Mutating a minibinder against an electron transfer flavoprotein domain

The target is electron transfer flavoprotein alpha subunit C-terminal domain-containing protein.

Target sequence: MVERRDKAGDEVNLEEAEMLICVGRGVQNKEDLAMIEELAELLTAEIGCTKTPASDWEWFSEERMVGLSGKKCKPSLYVSIGISGQIQHTVGVLDSKIIVTINTDENALMFNITDYGIVGDYAAVVPKLNEKLKSL

Starting binder: QRTLAEEFRRHFDALVAMQRDPRRRGKLAAFGRSFAEALRVAEEEGSERAYPAQASGLMRAYALYVEELERRRQ

Predicted structure:
């Protein structure tokens, strides 16, 4: 019998996360993940994603995919970055207490379930959030 | 007559107050201050979006839709 690890020490626990940040196809440059990873570290948040960054781009393990076929999460704070908001994703975060969204597309469906949103470039917003958080 | 950033702060501060871990509470409070400023700037530019009065209704509608999708799968 081959022993199997239930999880590695790096196993993500998205469904138990108190703070969750998700990345969608609107984050078009992999280099931009650095500022989002910094935000997650400053908040002690977990990082998830939609199908595209996991399955198509393989920037993330499919374990980090949130939605109908992925993880279902109920964080206190959910930060959506570059996510269109198709139901296949949004059903995974409907139980979040506060949903905030940054997206350049003012017509993104994600805004329909968003409590507080900003139509804008995450590359302009996230660094300023990180700057303030680092001054603690 | 509250701005969006002020509504966010009031709503978010209630979330912060519920956090029992002092370090996590401090990080949430810092995020609240930072995002409130981002919302203030967005409001001046007309780029803000806010659905706090409608959010629970939309989430309920999505929950019913999800239940329908699950039922149709098998």
């Amino acid at each position: 019998m081959v022993e199997r690890r239930d999880k590695a020490g790096d196993e993500v626990n998205l469904e138990e996360a108190e703070m969750l940040i998700c990345v969608g196809r609107g984050v078009q440059n992999k280099e931009d993940l650095a500022m989002i990873e910094e935000l997650a570290e400053l908040l002690t948040a977990e990082i998830g994603c939609t199908k595209t960054p996991a399955s198509d781009w393989e920037w993330f393990s499919e374990e980090r995919m949130v939605g109908l076929s992925g993880k279902k999460c109920k964080p206190s704070l959910y930060v959506s970055i570059g996510i269109s908001g198709q139901i296949q994703h949004t059903v995974g975060v409907l139980d979040s207490k506060i949903i905030v969204t940054i997206n350049t597309d003012e017509n993104a469906l994600m805004f329909n379930i968003t409590d507080y949103g900003i139509v804008g470039d995450y590359a302009a917003v996230v660094p300023k959030l990180n700057e303030k958080l680092k001054s603690l | 007559q509250r701005t969006l950033a002020e509504e966010f702060r009031r709503h978010f501060d209630a979330l912060v107050a519920m956090q029992r871990d002092p370090r996590r509470r401090g990080k949430l409070a810092a995020f609240g201050r930072s995002f409130a400023e981002a919302l203030r700037v967005a409001e001046e530019e007309g780029s803000e979006r806010a659905y706090p009065a409608q959010a629970s209704g939309l989430m309920r509608a999505y929950a019913l839709y999800v239940e329908e999708l699950e039922r149709r799968r098998q």

All structures here are computed, and the effects on binding are estimates that no experiment has tested.

1. The first candidate changes the binder by Leu4→Tyr, Glu7→Arg and Ser34→Thr. In helix 1, Leu4 rests against target Tyr116 and Glu7 grazes it, while Ser34 in helix 2 meets target Leu129 and Lys132. Predicted affinity falls sharply, so the starting design remains the incumbent. The candidate has no reliable placement on the target, leaving no new contacts to interpret.

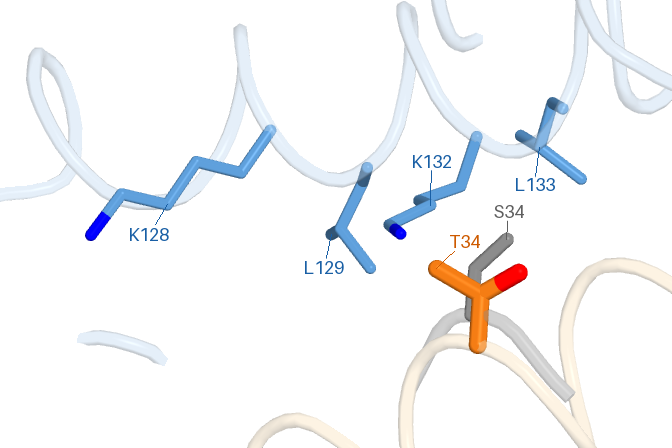
Ser34→Thr near target Lys128, Leu129, Lys132 and Leu133, with the old side chain gray, the new one orange and target residues blue. Dashes in these pictures mark polar contacts in a single prediction; a bond that most other predictions lack is treated as absent in the text.

2. Next come Ser47→Tyr, Arg49→Ser and Leu58→Phe. In the binder's loop, Ser47 and Arg49 form backbone hydrogen bonds with target Val119 and Gly117 respectively, and Arg49 makes a salt bridge with target Glu106. Leu58 in helix 3 has no lasting contact. The set is predicted to be very damaging. No dependable complex emerges, but serine cannot supply the salt bridge, which may contribute.

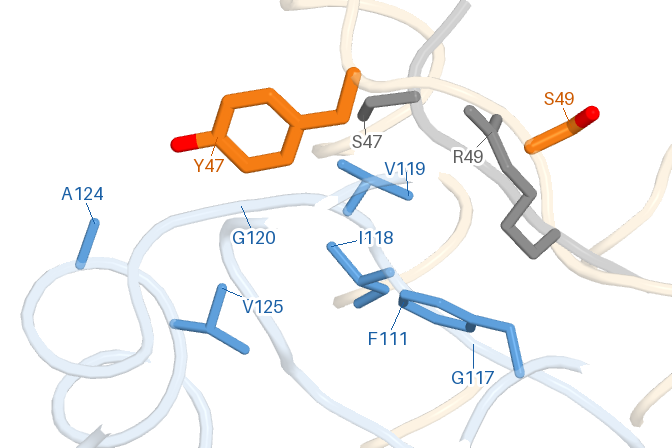
Arg49→Ser and Ser47→Tyr beside target Phe111, Gly117, Ile118 and Val119.

3. This candidate carries Gln19→Tyr, Leu28→Ser and Glu70→Gln. Gln19 brushes target Glu18, Leu28 in helix 2 lies against target Met19 and Leu77, and Glu70 has no stable partner on the target. It is predicted to bind far worse. Its placement is uncertain, though a small polar serine would plausibly cover that hydrophobic patch poorly.

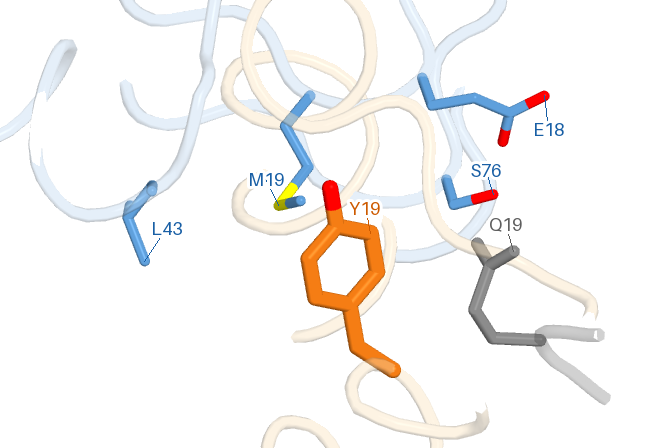
Gln19→Tyr, overlaid on the incumbent's pose, near target Glu18, Met19 and Ser76.

4. Leu15→Phe, Lys27→Leu and Ala42→Gly are tried together. Leu15 contacts target Ser76, Lys97 and Ile98; Lys27 touches target Leu43 and hydrogen-bonds to Thr44; Ala42 sits on target Ile118. The result is far inferior by the score, with no trustworthy binding mode. Crowding by phenylalanine or loosening of helix 2 by glycine could be responsible.

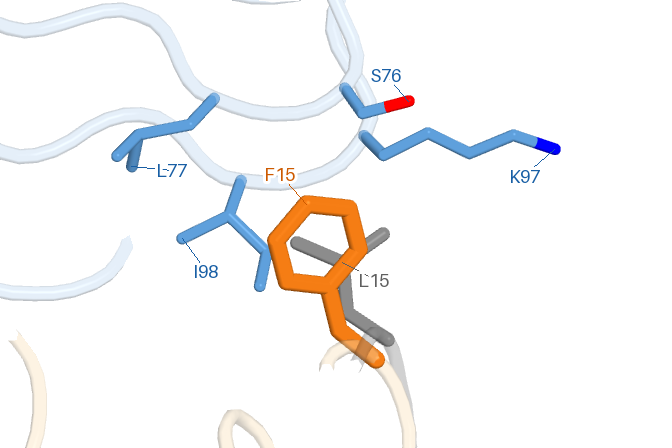
Leu15→Phe among target Ser76, Leu77, Lys97 and Ile98.

5. The mutations are Ser47→Ala, Tyr51→Met and Tyr65→Met. Ser47 pairs with the backbone of target Val119, Tyr51 pairs with that of target Asp115 and leans on Phe111, and Tyr65 makes no regular contact. They are predicted to weaken binding. The pose is unresolved, and since both new loop residues could still form backbone bonds, the cause is unclear.

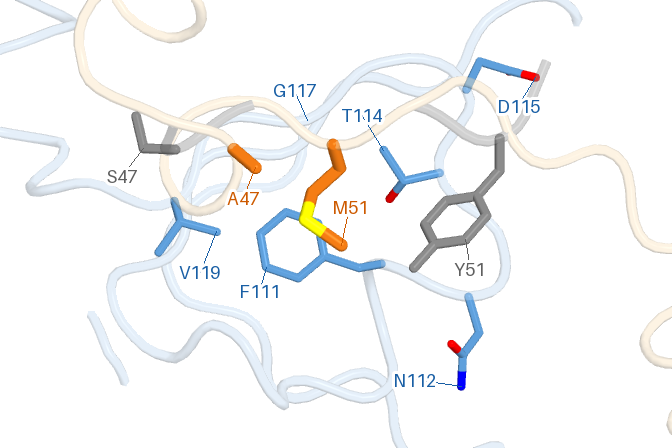
Tyr51→Met and Ser47→Ala, overlaid on the incumbent's pose, with target Phe111, Asp115 and Val119.

6. Lys27→Pro and Phe35→Thr alter helix 2, and Glu48→Tyr alters the loop. Lys27 meets target Leu43 and Thr44, Phe35 nestles among target Val100, Ile118 and Leu129, and Glu48 skims target Gly117. Predicted affinity falls steeply, and the binder finds no convincing position. Proline probably disturbs the helix, and threonine would fill much less hydrophobic space than phenylalanine.

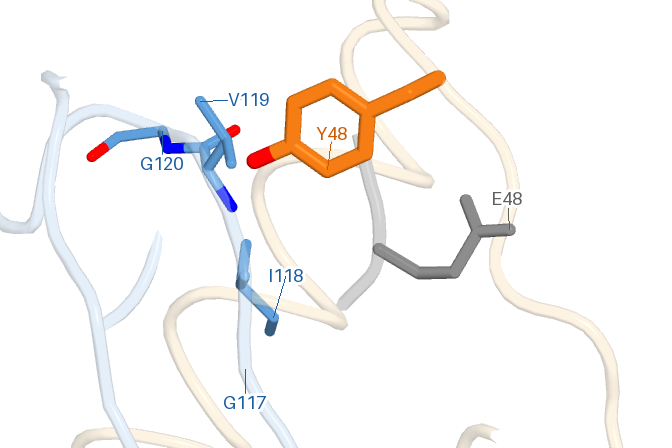
Glu48→Tyr, overlaid on the incumbent's pose, along target Gly117 to Gly120.

7. This candidate combines His11→Ile, Lys27→Leu and Pro52→Ile. His11 touches target Ile98 and hydrogen-bonds to Tyr116, Lys27 contacts target Leu43 and Thr44, and Pro52 has no persistent contact. The combination is predicted to be highly damaging. Without a reliable pose, the loss of a hydrogen-bonding side chain and of proline's restraint on the loop are only possible explanations.

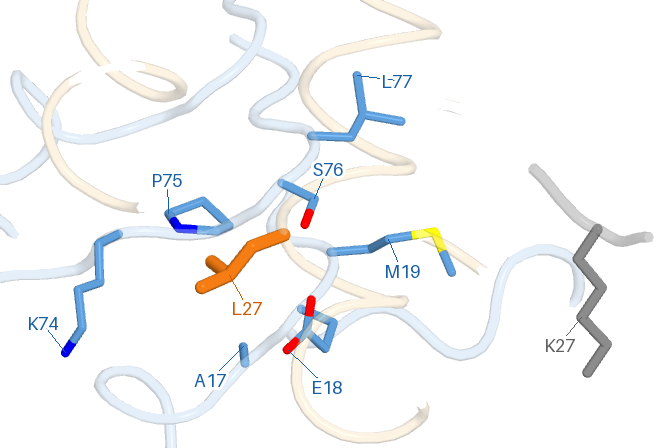
Lys27→Leu, overlaid on the incumbent's pose, with target Glu18, Met19, Ser76 and Leu77.

8. Leu4→Trp and Phe8→Met come with Glu70→Val. Both helix 1 residues lie against target Tyr116, whereas Glu70 in helix 3 does not consistently reach the target. The candidate is predicted to bind much worse. Its docking is uncertain; tryptophan may fit poorly beside Tyr116, but its effect is not isolated.

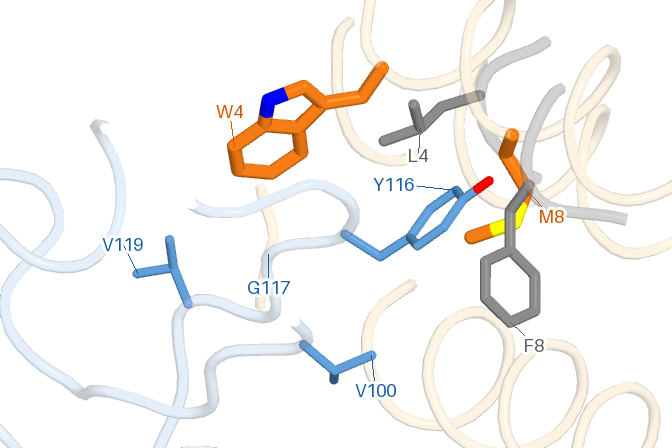
Phe8→Met and Leu4→Trp near target Val100, Tyr116, Gly117 and Val119.

9. Here the mutations are Leu15→Met, Pro52→Val and Glu70→Lys. Of the old residues, only Leu15 holds steady contacts, with target Ser76, Lys97 and Ile98. The set is predicted to weaken binding greatly, and no clear binding mode appears. Leucine's branched shape or proline's stiffness may matter, though the two cannot be separated here.

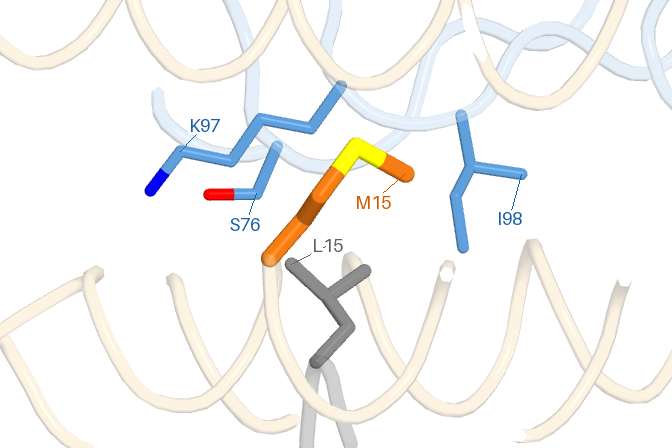
Leu15→Met, overlaid on the incumbent's pose, beside target Ser76, Lys97 and Ile98.

10. His11→Ser joins Arg49→Lys and Tyr51→Ile. His11 engages target Ile98 and Tyr116, both loop residues touch target Phe111, and Arg49 also pairs with target Glu106. This candidate is inferior by the score, so the starting design is still the incumbent. Lysine preserves the charge, and the modeled complex is too uncertain to explain the loss.

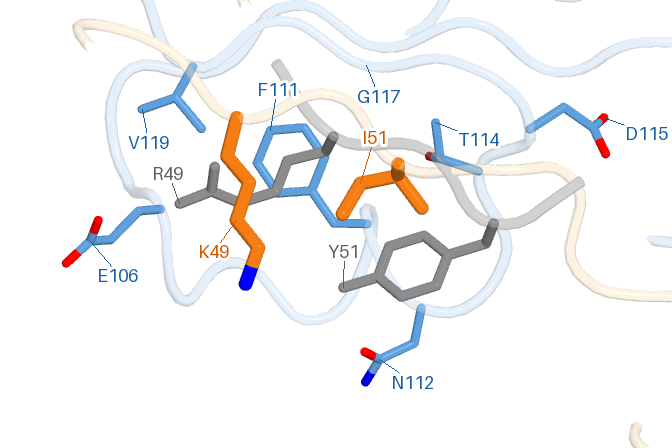
Arg49→Lys and Tyr51→Ile, overlaid on the incumbent's pose, with target Glu106, Phe111, Asp115 and Gly117.

11. The next set is Lys27→Leu, Ala38→Leu and Leu64→Arg. Lys27 contacts target Leu43 and Thr44, Ala38 in helix 2 only just reaches target Ile118 and Val125, and Leu64 has no lasting contact. Predicted affinity rises, and this becomes the incumbent. Leu38 now lies against target Lys128 and Leu129, and binder Phe31 replaces Ser34 as a partner of Leu129. Leu27 makes only glancing contacts and Arg64 no stable ones. Fuller hydrophobic coverage of the target helix is a reasonable explanation, although no mutation is tested alone.

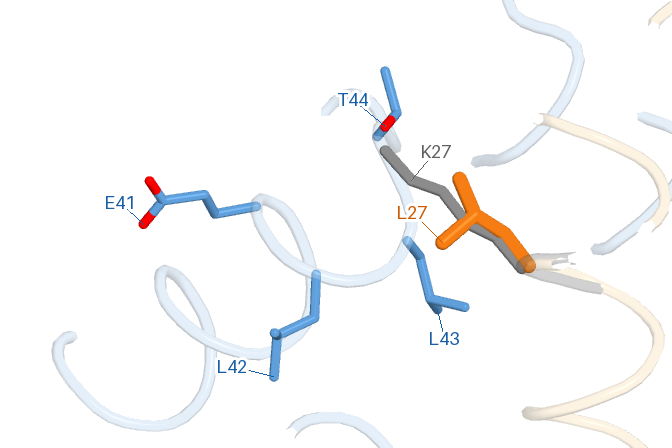
Lys27→Leu beside target Glu41, Leu42, Leu43 and Thr44.

12. On that background come Gln19→Leu, Arg49→Lys and Tyr51→Ile. Gln19 grazes target Glu18 and Ser76; Arg49 engages target Glu106, Phe111, Gly117 and Val119; Tyr51 rests on target Phe111 and Asn112. The candidate is predicted to bind far worse. Leu19 contacts Glu18 and Lys49 keeps the salt bridge, but the loop slips: binder residues 49, 51 and 53 now pair with the backbones of target Val119, Gly117 and Asp115. Binder Ser47 and Ala42 lose their contacts, suggesting that the shifted register is costly.

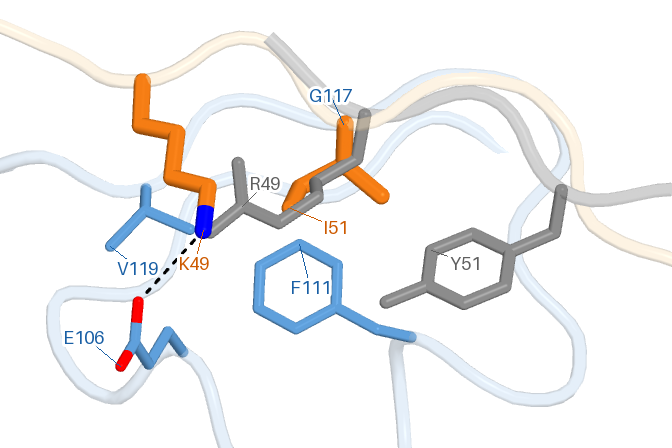
Arg49→Lys and Tyr51→Ile, with the old binder superposed on the new pose, near target Glu106, Phe111, Gly117 and Val119.

13. This candidate has Leu15→Arg, Ala30→Val and Ala50→His. Leu15 sits against target Ser76, Lys97 and Ile98, Ala30 meets target Leu136, and Ala50 brushes target Asp115. The trio is predicted to be damaging. Val30 adds target Leu133, and His50 bonds to the Asp115 backbone and touches target Tyr116, but Arg15 loses Ser76. A positive charge beside Lys97 and hydrophobic Ile98 may outweigh the added contacts.

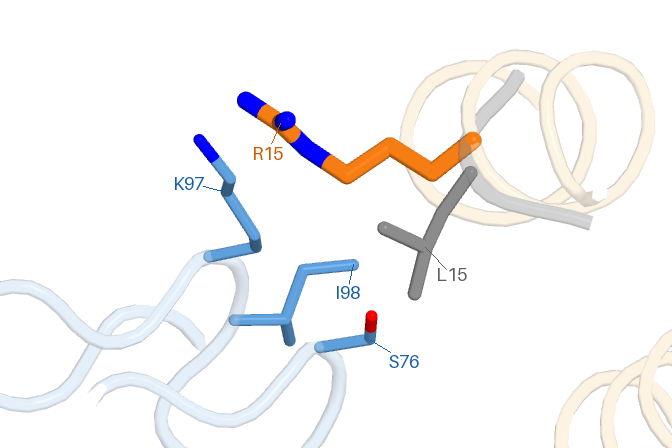
Leu15→Arg next to target Ser76, Lys97 and Ile98.

14. His11→Asp is combined with Leu27→Ile and Arg33→Gln. His11 contacts target Ile98 and Tyr116, Leu27 skims the area around target Leu43, and Arg33 grazes target Leu136. The mutations are predicted to be tolerated, with essentially no change, and the incumbent stays. Asp11 keeps the Tyr116 hydrogen bond, Ile27 settles on target Met19 and Leu43, and Gln33 meets Leu136. Binder Phe31 gains contacts while Phe35, Leu39 and Ala42 lose some, so the effects may cancel.

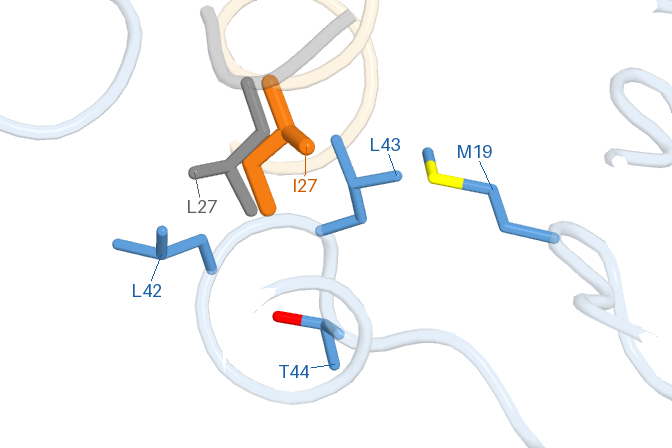
Leu27→Ile with target Met19, Leu42, Leu43 and Thr44.

15. Ala50→His is now tried with Ser56→Gln and Ala63→Tyr in helix 3. Ala50 and Ser56 lightly touch target Asp115 and Asn112 respectively, and Ala63 lies on target Ile87 and Leu94. The set is predicted to strengthen binding and is carried forward. His50 and Gln56 hydrogen-bond to the backbones of target Asp115 and Thr114, while Tyr63 keeps alanine's partners and adds target Thr90 and Ile113. The longer side chains probably span gaps, bringing polar groups to exposed backbone and a ring to a mostly hydrophobic patch.

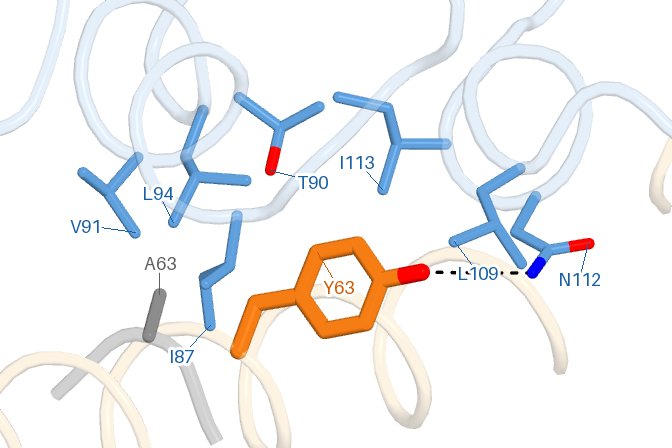
Ala63→Tyr among target Ile87, Thr90, Leu94 and Ile113.

16. The mutations here are Leu27→Phe, Ser47→Asp and Arg49→His. Leu27 brushes target Leu42 to Thr44, while Ser47 and Arg49 hold the target strand at Val119 and Gly117, with Arg49 also reaching Glu106. Predicted affinity falls a long way. Phe27 finds target Leu133 and Leu136, but Asp47 disengages and His49 retains only a Val119 contact. Losing the backbone pairing and salt bridge is the likely cause.

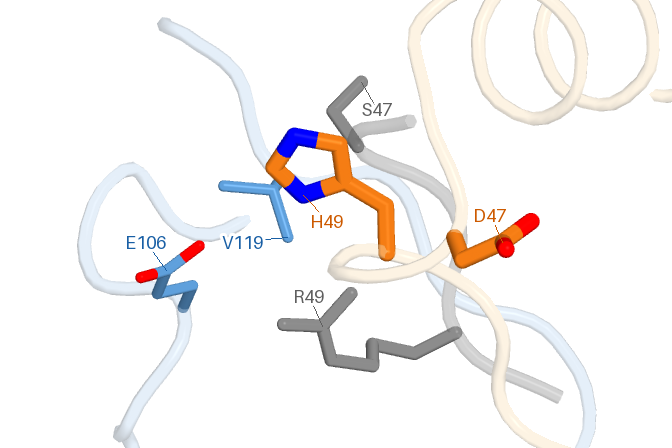
Arg49→His and Ser47→Asp, with the old binder superposed on the new pose, near target Glu106 and Val119.

17. This candidate brings Phe8→Leu, His11→Ser and Tyr51→Ile. Phe8 and His11 contact target Tyr116, His11 also touches target Ile98, and Tyr51 leans on target Phe111 and hydrogen-bonds to Asn112. It is superior by the score and becomes the incumbent. Leu8 stays on Tyr116, Ser11 hydrogen-bonds to it, and Ile51 touches Asn112. The backbone of binder Glu7 gains a bond to Tyr116, so smaller side chains may let helix 1 seat better. Ser11 and Ile51 also appear in candidate 10, and Ile51 in candidate 12, which casts suspicion on the Arg49→Lys those two share.

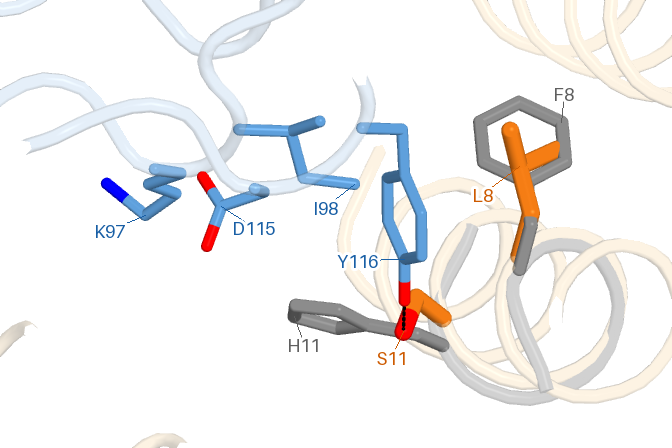
His11→Ser and Phe8→Leu beside target Lys97, Ile98, Asp115 and Tyr116.

18. Leu4→Val, Glu7→Gln and Arg49→Tyr follow. Leu4 and the Glu7 backbone engage target Tyr116, and Arg49 contacts target Glu106, Phe111, Gly117 and Val119. The candidate is predicted to bind worse and is set aside. Val4 and Gln7 preserve their contacts, but the pose shifts: Tyr49 moves to target Ile118, Val125 and Lys128, and binder His50 replaces Ser47 opposite Val119. The lost salt bridge and displaced loop probably account for the decline.

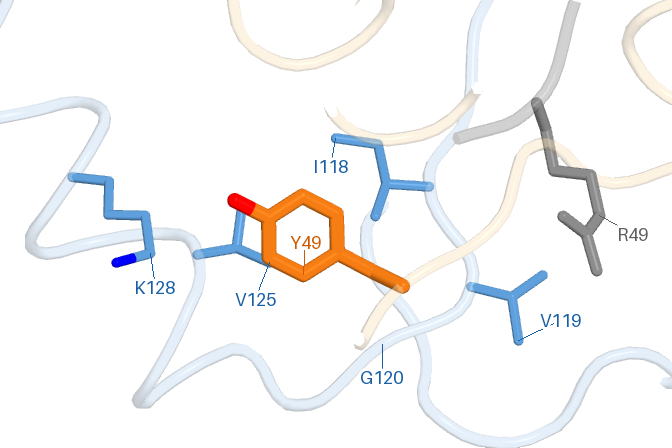
Arg49→Tyr, with the old binder superposed on the new pose, near target Ile118, Val119, Val125 and Lys128.

The best design overall is candidate 17, which also inherits the mutations of candidates 11 and 15. It is predicted to bind far better than the start, with a confidently modeled interface.

Final binder: QRTLAEELRRSFDALVAMQRDPRRRGLLAAFGRSFAELLRVAEEEGSERHIPAQAQGLMRAYYRYVEELERRRQ

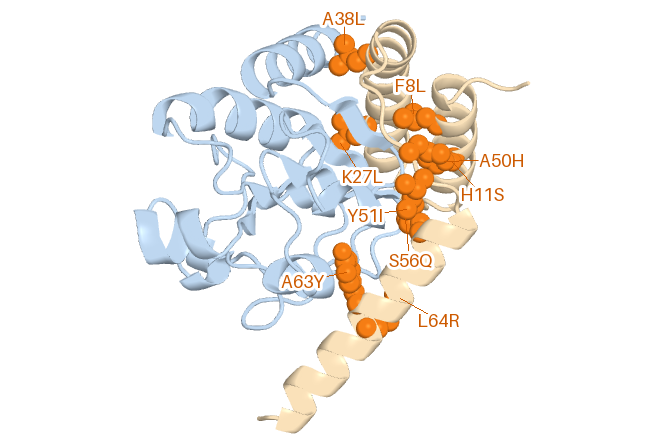
The whole final complex, with the target pale blue, the binder pale orange and side chains that differ from the start as orange spheres.

The predictions favor a broad hydrophobic face on binder helix 2. Leu28, Phe31 and Phe35 together cover target Met19, Leu43, Leu77, Val100, Ile118 and Leu129, and Leu38 extends that face along target Lys128 to Lys132. On helix 1, they favor leucines at 4 and 8 and a small hydrogen-bonding residue at 11 around target Tyr116, with Phe12 and Leu15 over target Ile98.

In the binder's loop, the favored arrangement pairs the backbones of Ser47 and Arg49 with target Val119 and Gly117, while the arginine reaches target Glu106. Binder positions 50 and 56 suit polar side chains long enough to reach the target backbone, and position 63 suits an aromatic ring near target Ile87 and Leu94. In the final model, binder Glu37, Arg60, Arg64 and Glu67 add salt bridges to target Lys132, Asp115, Asp95 and Lys72 respectively.

The predictions disfavor every candidate that replaces binder Arg49, even with lysine, and likewise those replacing Ser47, Leu15 or Leu4. Small polar residues at 28 or 35, and proline or glycine within helix 2, also look worth avoiding. Because the mutations always come in groups, these preferences are inferences, best supported where different substitutions point the same way.